A lone aspartate, set among tyrosines, valines, arginines and glutamates, marks the helical site on tubulin-specific chaperone A from Cryptosporidium that this 67-residue minibinder addresses. The structures and binding effects described here are a model's presumably reasonable guesses, and none has been measured.

Target: MTDVNILRQLKIMTAVLNRTMKDLEYYKKEGCEFNTKIELMKNQGRDIHDIQQQEKCLHETLQVYHEVLKRLHSSYFDLKTFLTEYFDEKLAEIDMCNLPKPDDELSTLLRNAYMELNNAELKYNILSQCKENISISTENMQCDNDV

Starting binder: SSMSAADKAFVKKLLKMYMEGEFEKLSAEQAEEIIEALKNIKGNSDDVRAVLLLMKAYLRKLERSSQ

Predicted complex (target, then binder):
């Protein structure tokens, strides 16, 4: 049984998806911090050049967020396609072997992969993005409450 | 003018490094050198702009964590 390369690829693709979502959260927070800072500086009547520099930083962060979101979309569909191609068939083979004790490593990897796909779908509206780009603008940034 | 084959390979390698978490192995000095190399690539390429954005964001992240 030479599933080692397939299991390794599953681990990599799942980790890529997870790391990409962590990057999205990082840049989302950074954008929220810049936006809050800019609003405060405007209310305080701070120097225009300082405000414009912060607006440039916000713009750059939003561009990065959008780029990382494109990478999330790609990694999501790559993993989903990989699971369909390699593991629907293997699940059918396992079922034909009746009810052996579960392969703890494979079951864990599949569960983690499905969890990451579900998180991407729910948290980032990944399926909606397939039909249209997510709007990237200074007005549409959504900030999480600090917990 | 269009990108050379060597420049296309360089950019693809950088994108793969980003996705696999390999940027973390780069020092600030190495990131700065890569950014300068990316700025010197001729032509308009979405991939060049993408890796330039990602590399600049990484360098900024390094600088913030050193403060």
């Amino acid at each position: 049984m030479t599933d080692v390369n397939i299991l390794r690829q599953l681990k990599i693709m799942t980790a890529v998806l997870n790391r990409t979502m962590k990057d999205l959260e990082y840049y989302k927070k950074e954008g929220c911090e810049f936006n809050t800072k800019i609003e405060l500086m405007k209310n305080q009547g701070r120097d225009i050049h300082d405000i414009q520099q912060q607006e440039k930083c916000l713009h750059e962060t939003l561009q990065v967020y959008h780029e990382v979101l494109k990478r999330l979309h790609s990694s999501y569909f790559d993993l989903k396609t990989f699971l369909t191609e390699y593991f629907d068939e293997k699940l059918a083979e396992i079922d034909m072997c009746n009810l052996p004790k579960p392969d703890d490593e494979l079951s864990t990897l599949l569960r983690n992969a499905y969890m990451e796909l579900n998180n991407a779908e729910l948290k980032y509206n990944i399926l909606s993005q397939c039909k249209e780009n997510i709007s990237i603008s200074t007005e549409n940034m959504q900030c999480d409450n600090d917990v | 003018s269009s990108m050379s084959a060597a420049d296309k390979a360089f950019v693809k390698k950088l994108l793969k490094m980003y996705m696999e978490g390999e940027f973390e192995k780069l020092s600030a000095e190495q990131a700065e050198e890569i950014i300068e190399a990316l700025k010197n690539i001729k032509g308009n390429s979405d991939d060049v702009r993408a890796v330039l954005l990602l590399m600049k964001a990484y360098l900024r992240k390094l600088e913030r964590s050193s403060q």

The binder meets the target with its first and third helices. Each trial alters the incumbent, the best design so far, and is compared with it.

## Trial 1: positions 54 and 61

Two substitutions in helix 3 come together: L to R at position 54 and K to L at position 61. The leucine rests against target E67, the lysine against target Y26. The variant is predicted to bind much more weakly. It has no reliable placement, and neither change can be singled out.

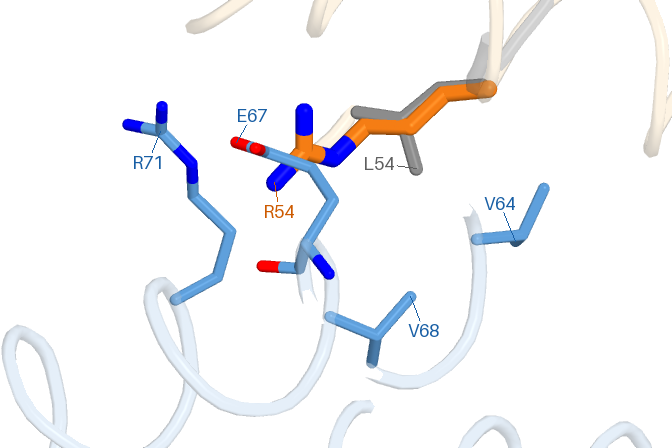
L to R at position 54, overlaid on the incumbent's pose near target V64, E67, V68 and R71, with the old side chain gray, the new orange and target residues blue. Only one of the repeated predictions is pictured each time, with dashes for its possible hydrogen bonds; the discussion ignores those that don't recur across predictions.

## Trial 2: positions 20 and 60

E to D at position 20 accompanies R to Y at position 60. The glutamate has a backbone hydrogen bond with target R19, while the arginine forms salt bridges with target E30 and E60 and hydrogen-bonds to T61. Together the changes are expected to hurt badly. The pose becomes uncertain, perhaps because tyrosine cannot pair with those acids as arginine does.

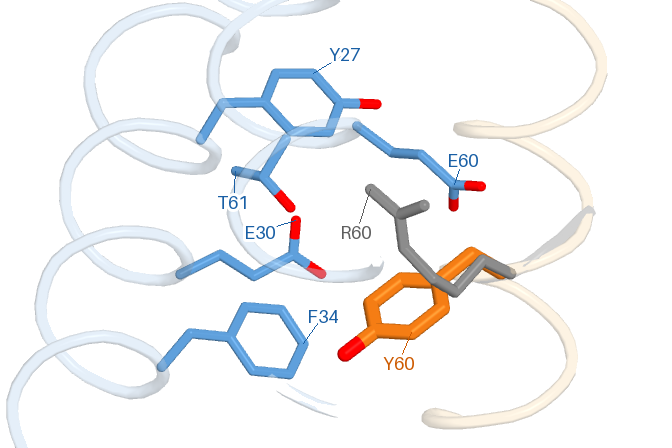
R to Y at position 60, overlaid on the incumbent's pose near target Y27, E30, F34, E60 and T61.

## Trial 3: position 18

Y to H at position 18 replaces a helix 1 tyrosine that lies against target D23 and hydrogen-bonds to it. This is predicted to weaken binding greatly. Histidine only grazes target R19 and D23, probably being too short to keep the bond.

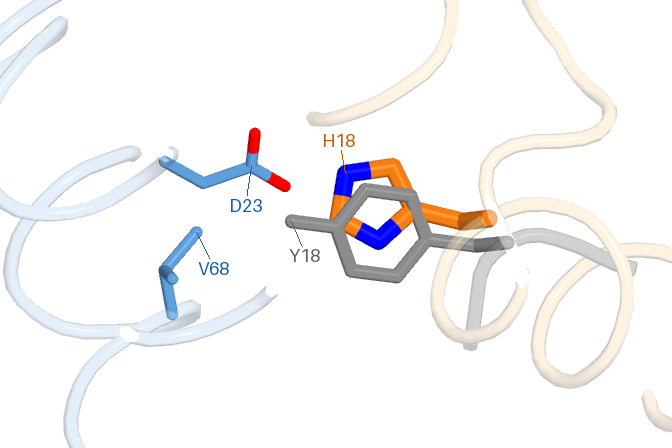
Y to H at position 18, with target D23 and V68.

## Trial 4: position 53

L to K at position 53 exchanges a leucine nestled against target Q63 and V64. Predicted binding is far worse. Lysine keeps Q63 but leaves V64, and binder M19 loses its backbone hydrogen bond with target R19. The valine likely prefers a nonpolar neighbour.

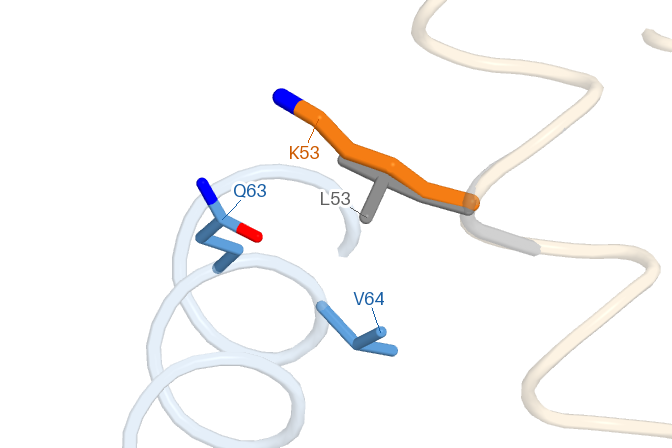
L to K at position 53, with target Q63 and V64.

## Trial 5: position 57

A to P at position 57 alters a small residue touching target Y27 and V64. The substitution is predicted to diminish binding sharply. No dependable pose emerges. Proline lacks the backbone NH that helical hydrogen bonding requires, so it may distort helix 3.

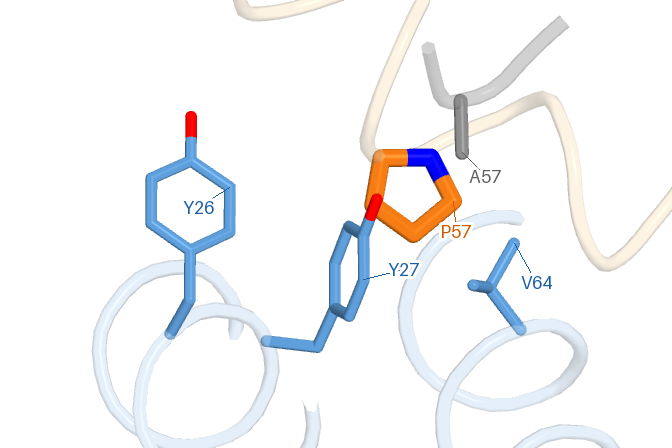
A to P at position 57, overlaid on the incumbent's pose near target Y26, Y27 and V64.

## Trial 6: position 60

R to E at position 60 reverses the charge that engages target E30, E60 and T61. Much weaker binding is predicted. The model cannot settle on a pose, plausibly because the acidic patch loses its positive partner and faces another negative charge.

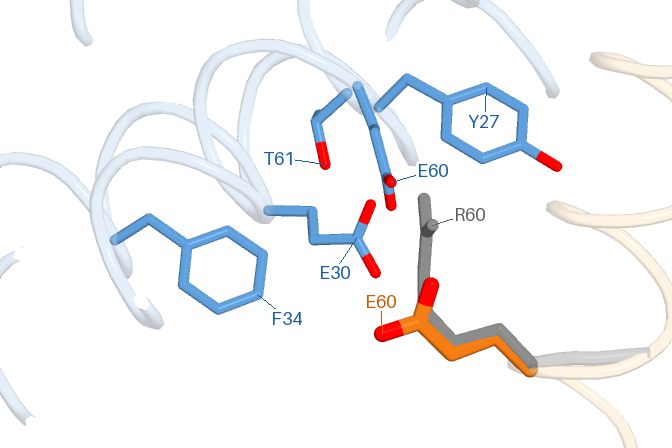
R to E at position 60, overlaid on the incumbent's pose near target Y27, E30, F34, E60 and T61.

## Trial 7: position 54

L to R at position 54 now comes alone, replacing the leucine against target E67. It is expected to hurt severely and leaves the placement unresolved, so it could suffice to explain trial 1. A nearby glutamate seems to invite arginine, but target V64, V68 and R71 are also close and probably suit a compact, uncharged residue.

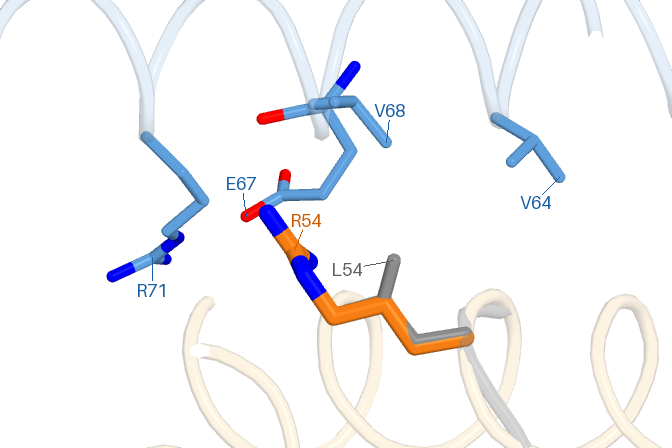
L to R at position 54, overlaid on the incumbent's pose near target V64, E67, V68 and R71.

## Trial 8: position 18

Y to F at position 18 removes just the hydroxyl from the residue bonded to target D23. The variant is predicted to bind far worse. Phenylalanine leaves D23, settles against target V68 and has a backbone hydrogen bond with R19. The hydroxyl, it appears, anchors the ring.

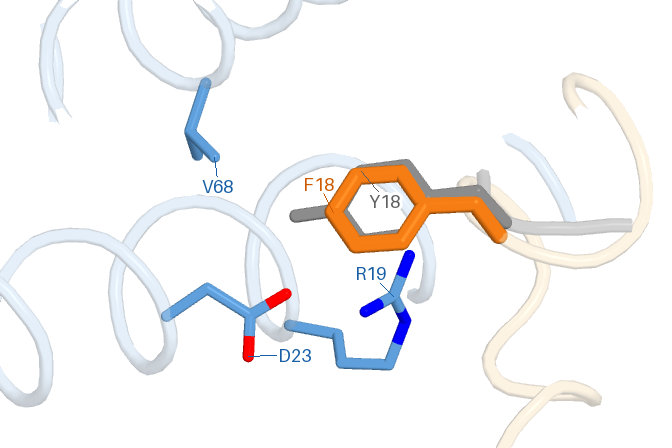
Y to F at position 18, with target R19, D23 and V68.

## Trial 9: position 18

Y to K at position 18 offers target D23 a positive charge in place of tyrosine's ring and hydrogen bond. This is predicted to weaken binding drastically, and no trustworthy pose is found. Alongside histidine and phenylalanine, it suggests that the site needs both tyrosine's shape and its hydroxyl.

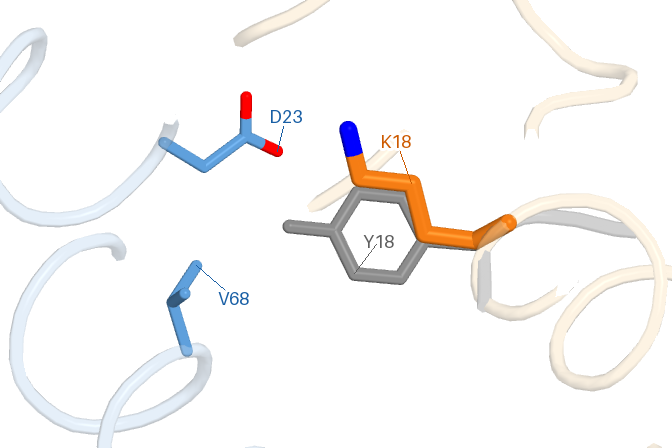
Y to K at position 18, overlaid on the incumbent's pose near target D23 and V68.

## Trial 10: positions 21 and 61

G to A at position 21 is paired with K to N at position 61. The glycine, in a loop, brushes target R19, and the lysine lies along target Y26. The pair is predicted to diminish binding greatly. With the pose in doubt, a stiffer loop and lost packing on Y26 both remain possible causes.

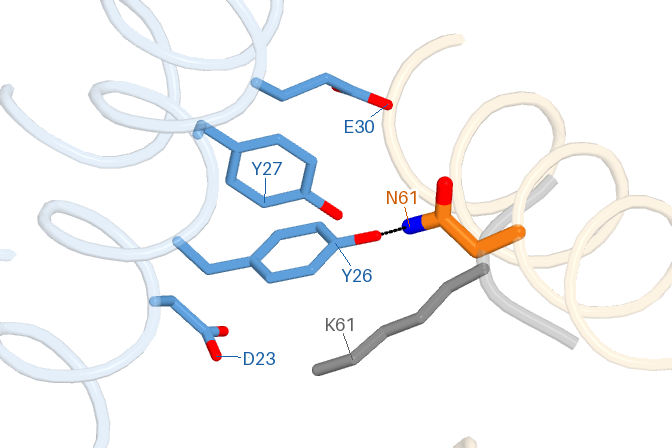
K to N at position 61, with target D23, Y26, Y27 and E30.

## Trial 11: positions 19 and 50

M to E at position 19 comes with A to G at position 50. The methionine touches target V16 and R71 and has a backbone hydrogen bond with R19, while the alanine meets target E67. The variant is predicted to bind more tightly and becomes the incumbent.

The glutamate keeps V16 and the backbone bond, and the glycine scarcely reaches E67. Binder Y18 takes up packing on target R71, and binder K61 gains a salt bridge with target D23, though binder R60 loses its bond to T61. An acid may suit the neighbouring arginines, but neither substitution can be credited alone.

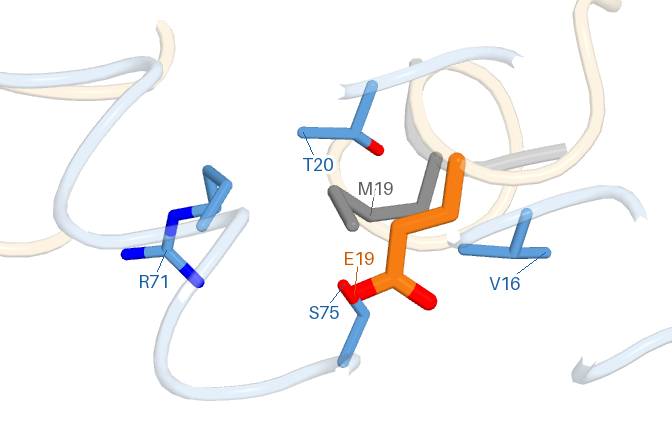
M to E at position 19, with target V16, T20, R71 and S75.

## Trial 12: position 57

A to L at position 57 enlarges the side chain facing target Y27 and V64. The change is expected to hurt considerably. Leucine touches the same residues and binder R60 regains target T61, but binder Y18 no longer lies against D23. The extra bulk may wedge the partners out of alignment.

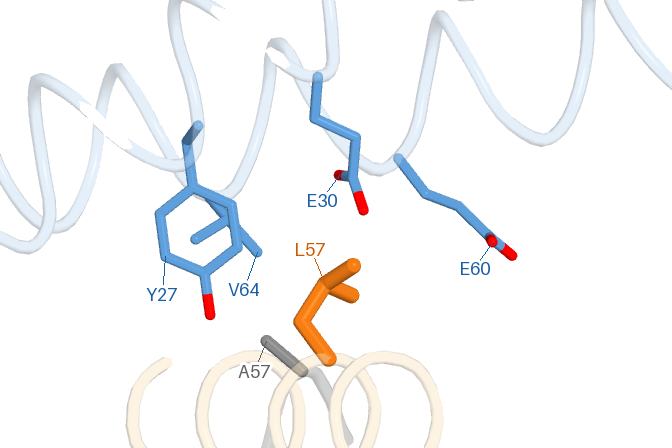
A to L at position 57, with target Y27, E30, E60 and V64.

## Trial 13: position 19

E to K at position 19 flips the charge of the residue that touches target V16 and has a backbone bond with R19. The variant is predicted to bind more weakly. Lysine retains these contacts and binder R60 recovers target T61, while binder K61 loses its salt bridge with D23. The local contacts do not explain the decline, though repulsion from target R19 and R71 might.

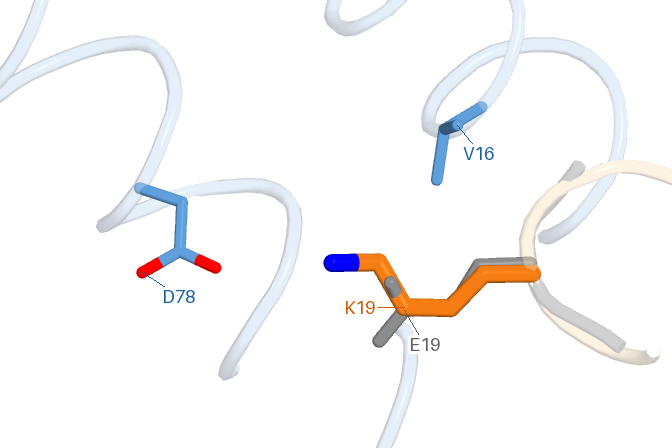
E to K at position 19, with target V16 and D78.

## Trial 14: position 57

A to G at position 57 removes the methyl group resting on target Y27 and V64. This is predicted to strengthen binding, and the variant becomes the incumbent.

The backbones of binder G57 and Y58 now hydrogen-bond to target Y27, and binder L53 reaches target E67. Binder E19 gains a salt bridge with target R71 as binder D47 loses its own. Glycine usually costs helix stability, but here it probably allows a closer approach, consistent with leucine's poor showing.

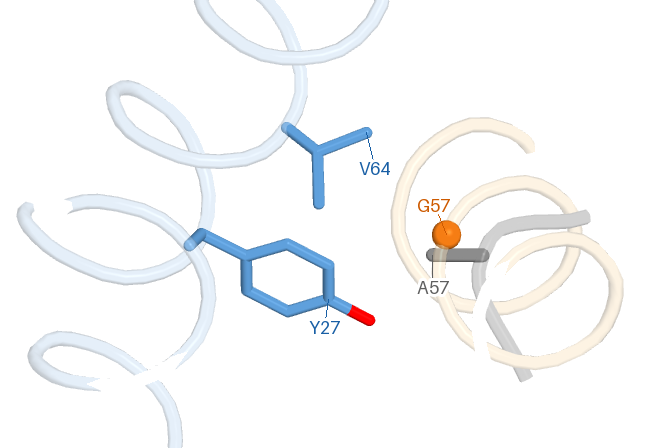
A to G at position 57, with target Y27 and V64.

## Trial 15: positions 18 and 50

Y to H at position 18 is combined with G to R at position 50. The tyrosine bonds to target D23 and lies against D23 and R71, while the glycine skims target E67. Binding is predicted to be far worse, with no credible pose. Histidine was already costly alone, so arginine's share is unknown.

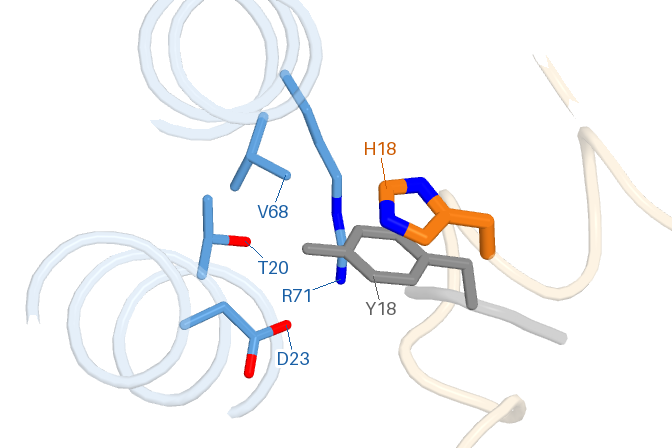
Y to H at position 18, with target T20, D23, V68 and R71.

## Trial 16: position 60

R to Y at position 60 is tried by itself. In this incumbent the arginine touches target C57, forms a salt bridge with E60 and hydrogen-bonds to T61. The substitution is predicted to diminish binding steeply, and the placement is again uncertain. As with glutamate here, the missing positive charge is a likely cause.

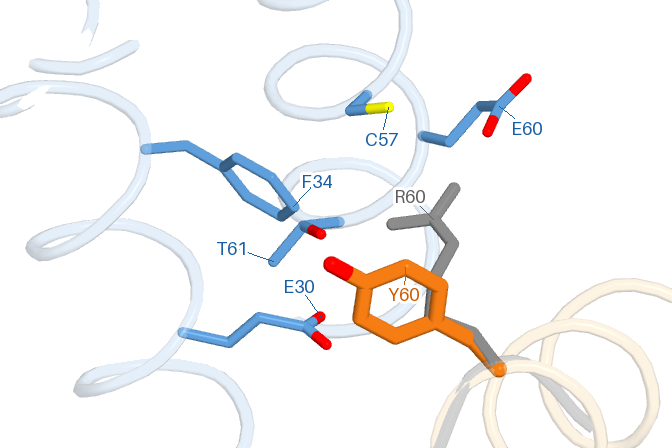
R to Y at position 60, overlaid on the incumbent's pose near target E30, F34, C57, E60 and T61.

## Trial 17: position 54

L to Y at position 54 puts an aromatic ring in place of the leucine against target E67. The variant is predicted to bind much worse. The new tyrosine contacts target D23 and V68 and hydrogen-bonds to D23. Binder Y18 gives up D23, bonding instead to target T20 and, through the backbone, R19, while binder E19 loses its salt bridge with R71. The newcomer seems to displace a better-placed tyrosine.

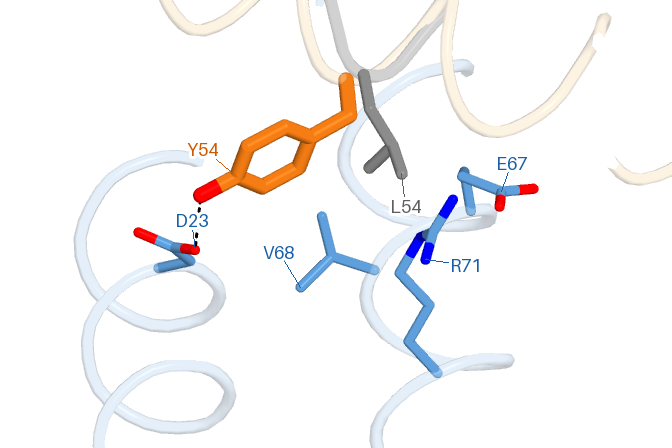
L to Y at position 54, with target D23, E67, V68 and R71.

## The resulting design

The best design is that of trial 14, carrying M to E at position 19, A to G at position 50 and A to G at position 57. It is predicted to bind far better than the starting binder, with a confidently modelled interface.

Final binder: SSMSAADKAFVKKLLKMYEEGEFEKLSAEQAEEIIEALKNIKGNSDDVRGVLLLMKGYLRKLERSSQ

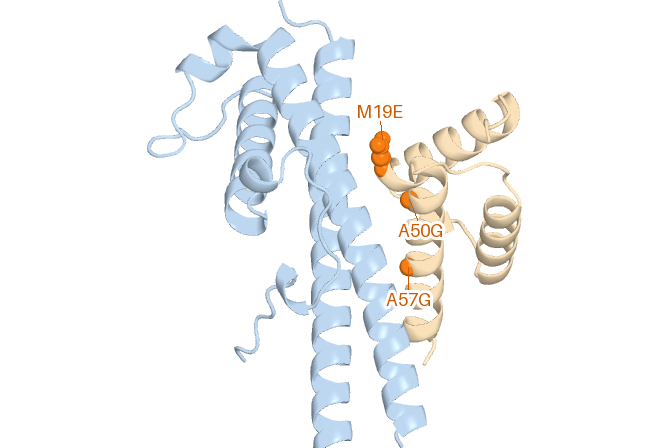
The final complex, target pale blue and binder pale orange, with side chains that differ from the start shown as orange spheres.

On binder helix 1, the predictions favor tyrosine at position 18, bonded to target D23, and glutamate over lysine at position 19, beside target R71. On helix 3 they favor leucines at 53 and 54 against target Q63 and E67, glycine at 57 to admit target Y27, and arginine at 60 facing target E60 and T61. Binder K61 on target Y26, binder R64 paired with target E30 and E33, and glycine at 50 also belong to this design, though none was tested alone.

The predictions argue against replacing binder Y18 or R60, putting positive charge at 19, 53 or 54, adding bulk or proline at 57, and offering target D23 a competing tyrosine from position 54.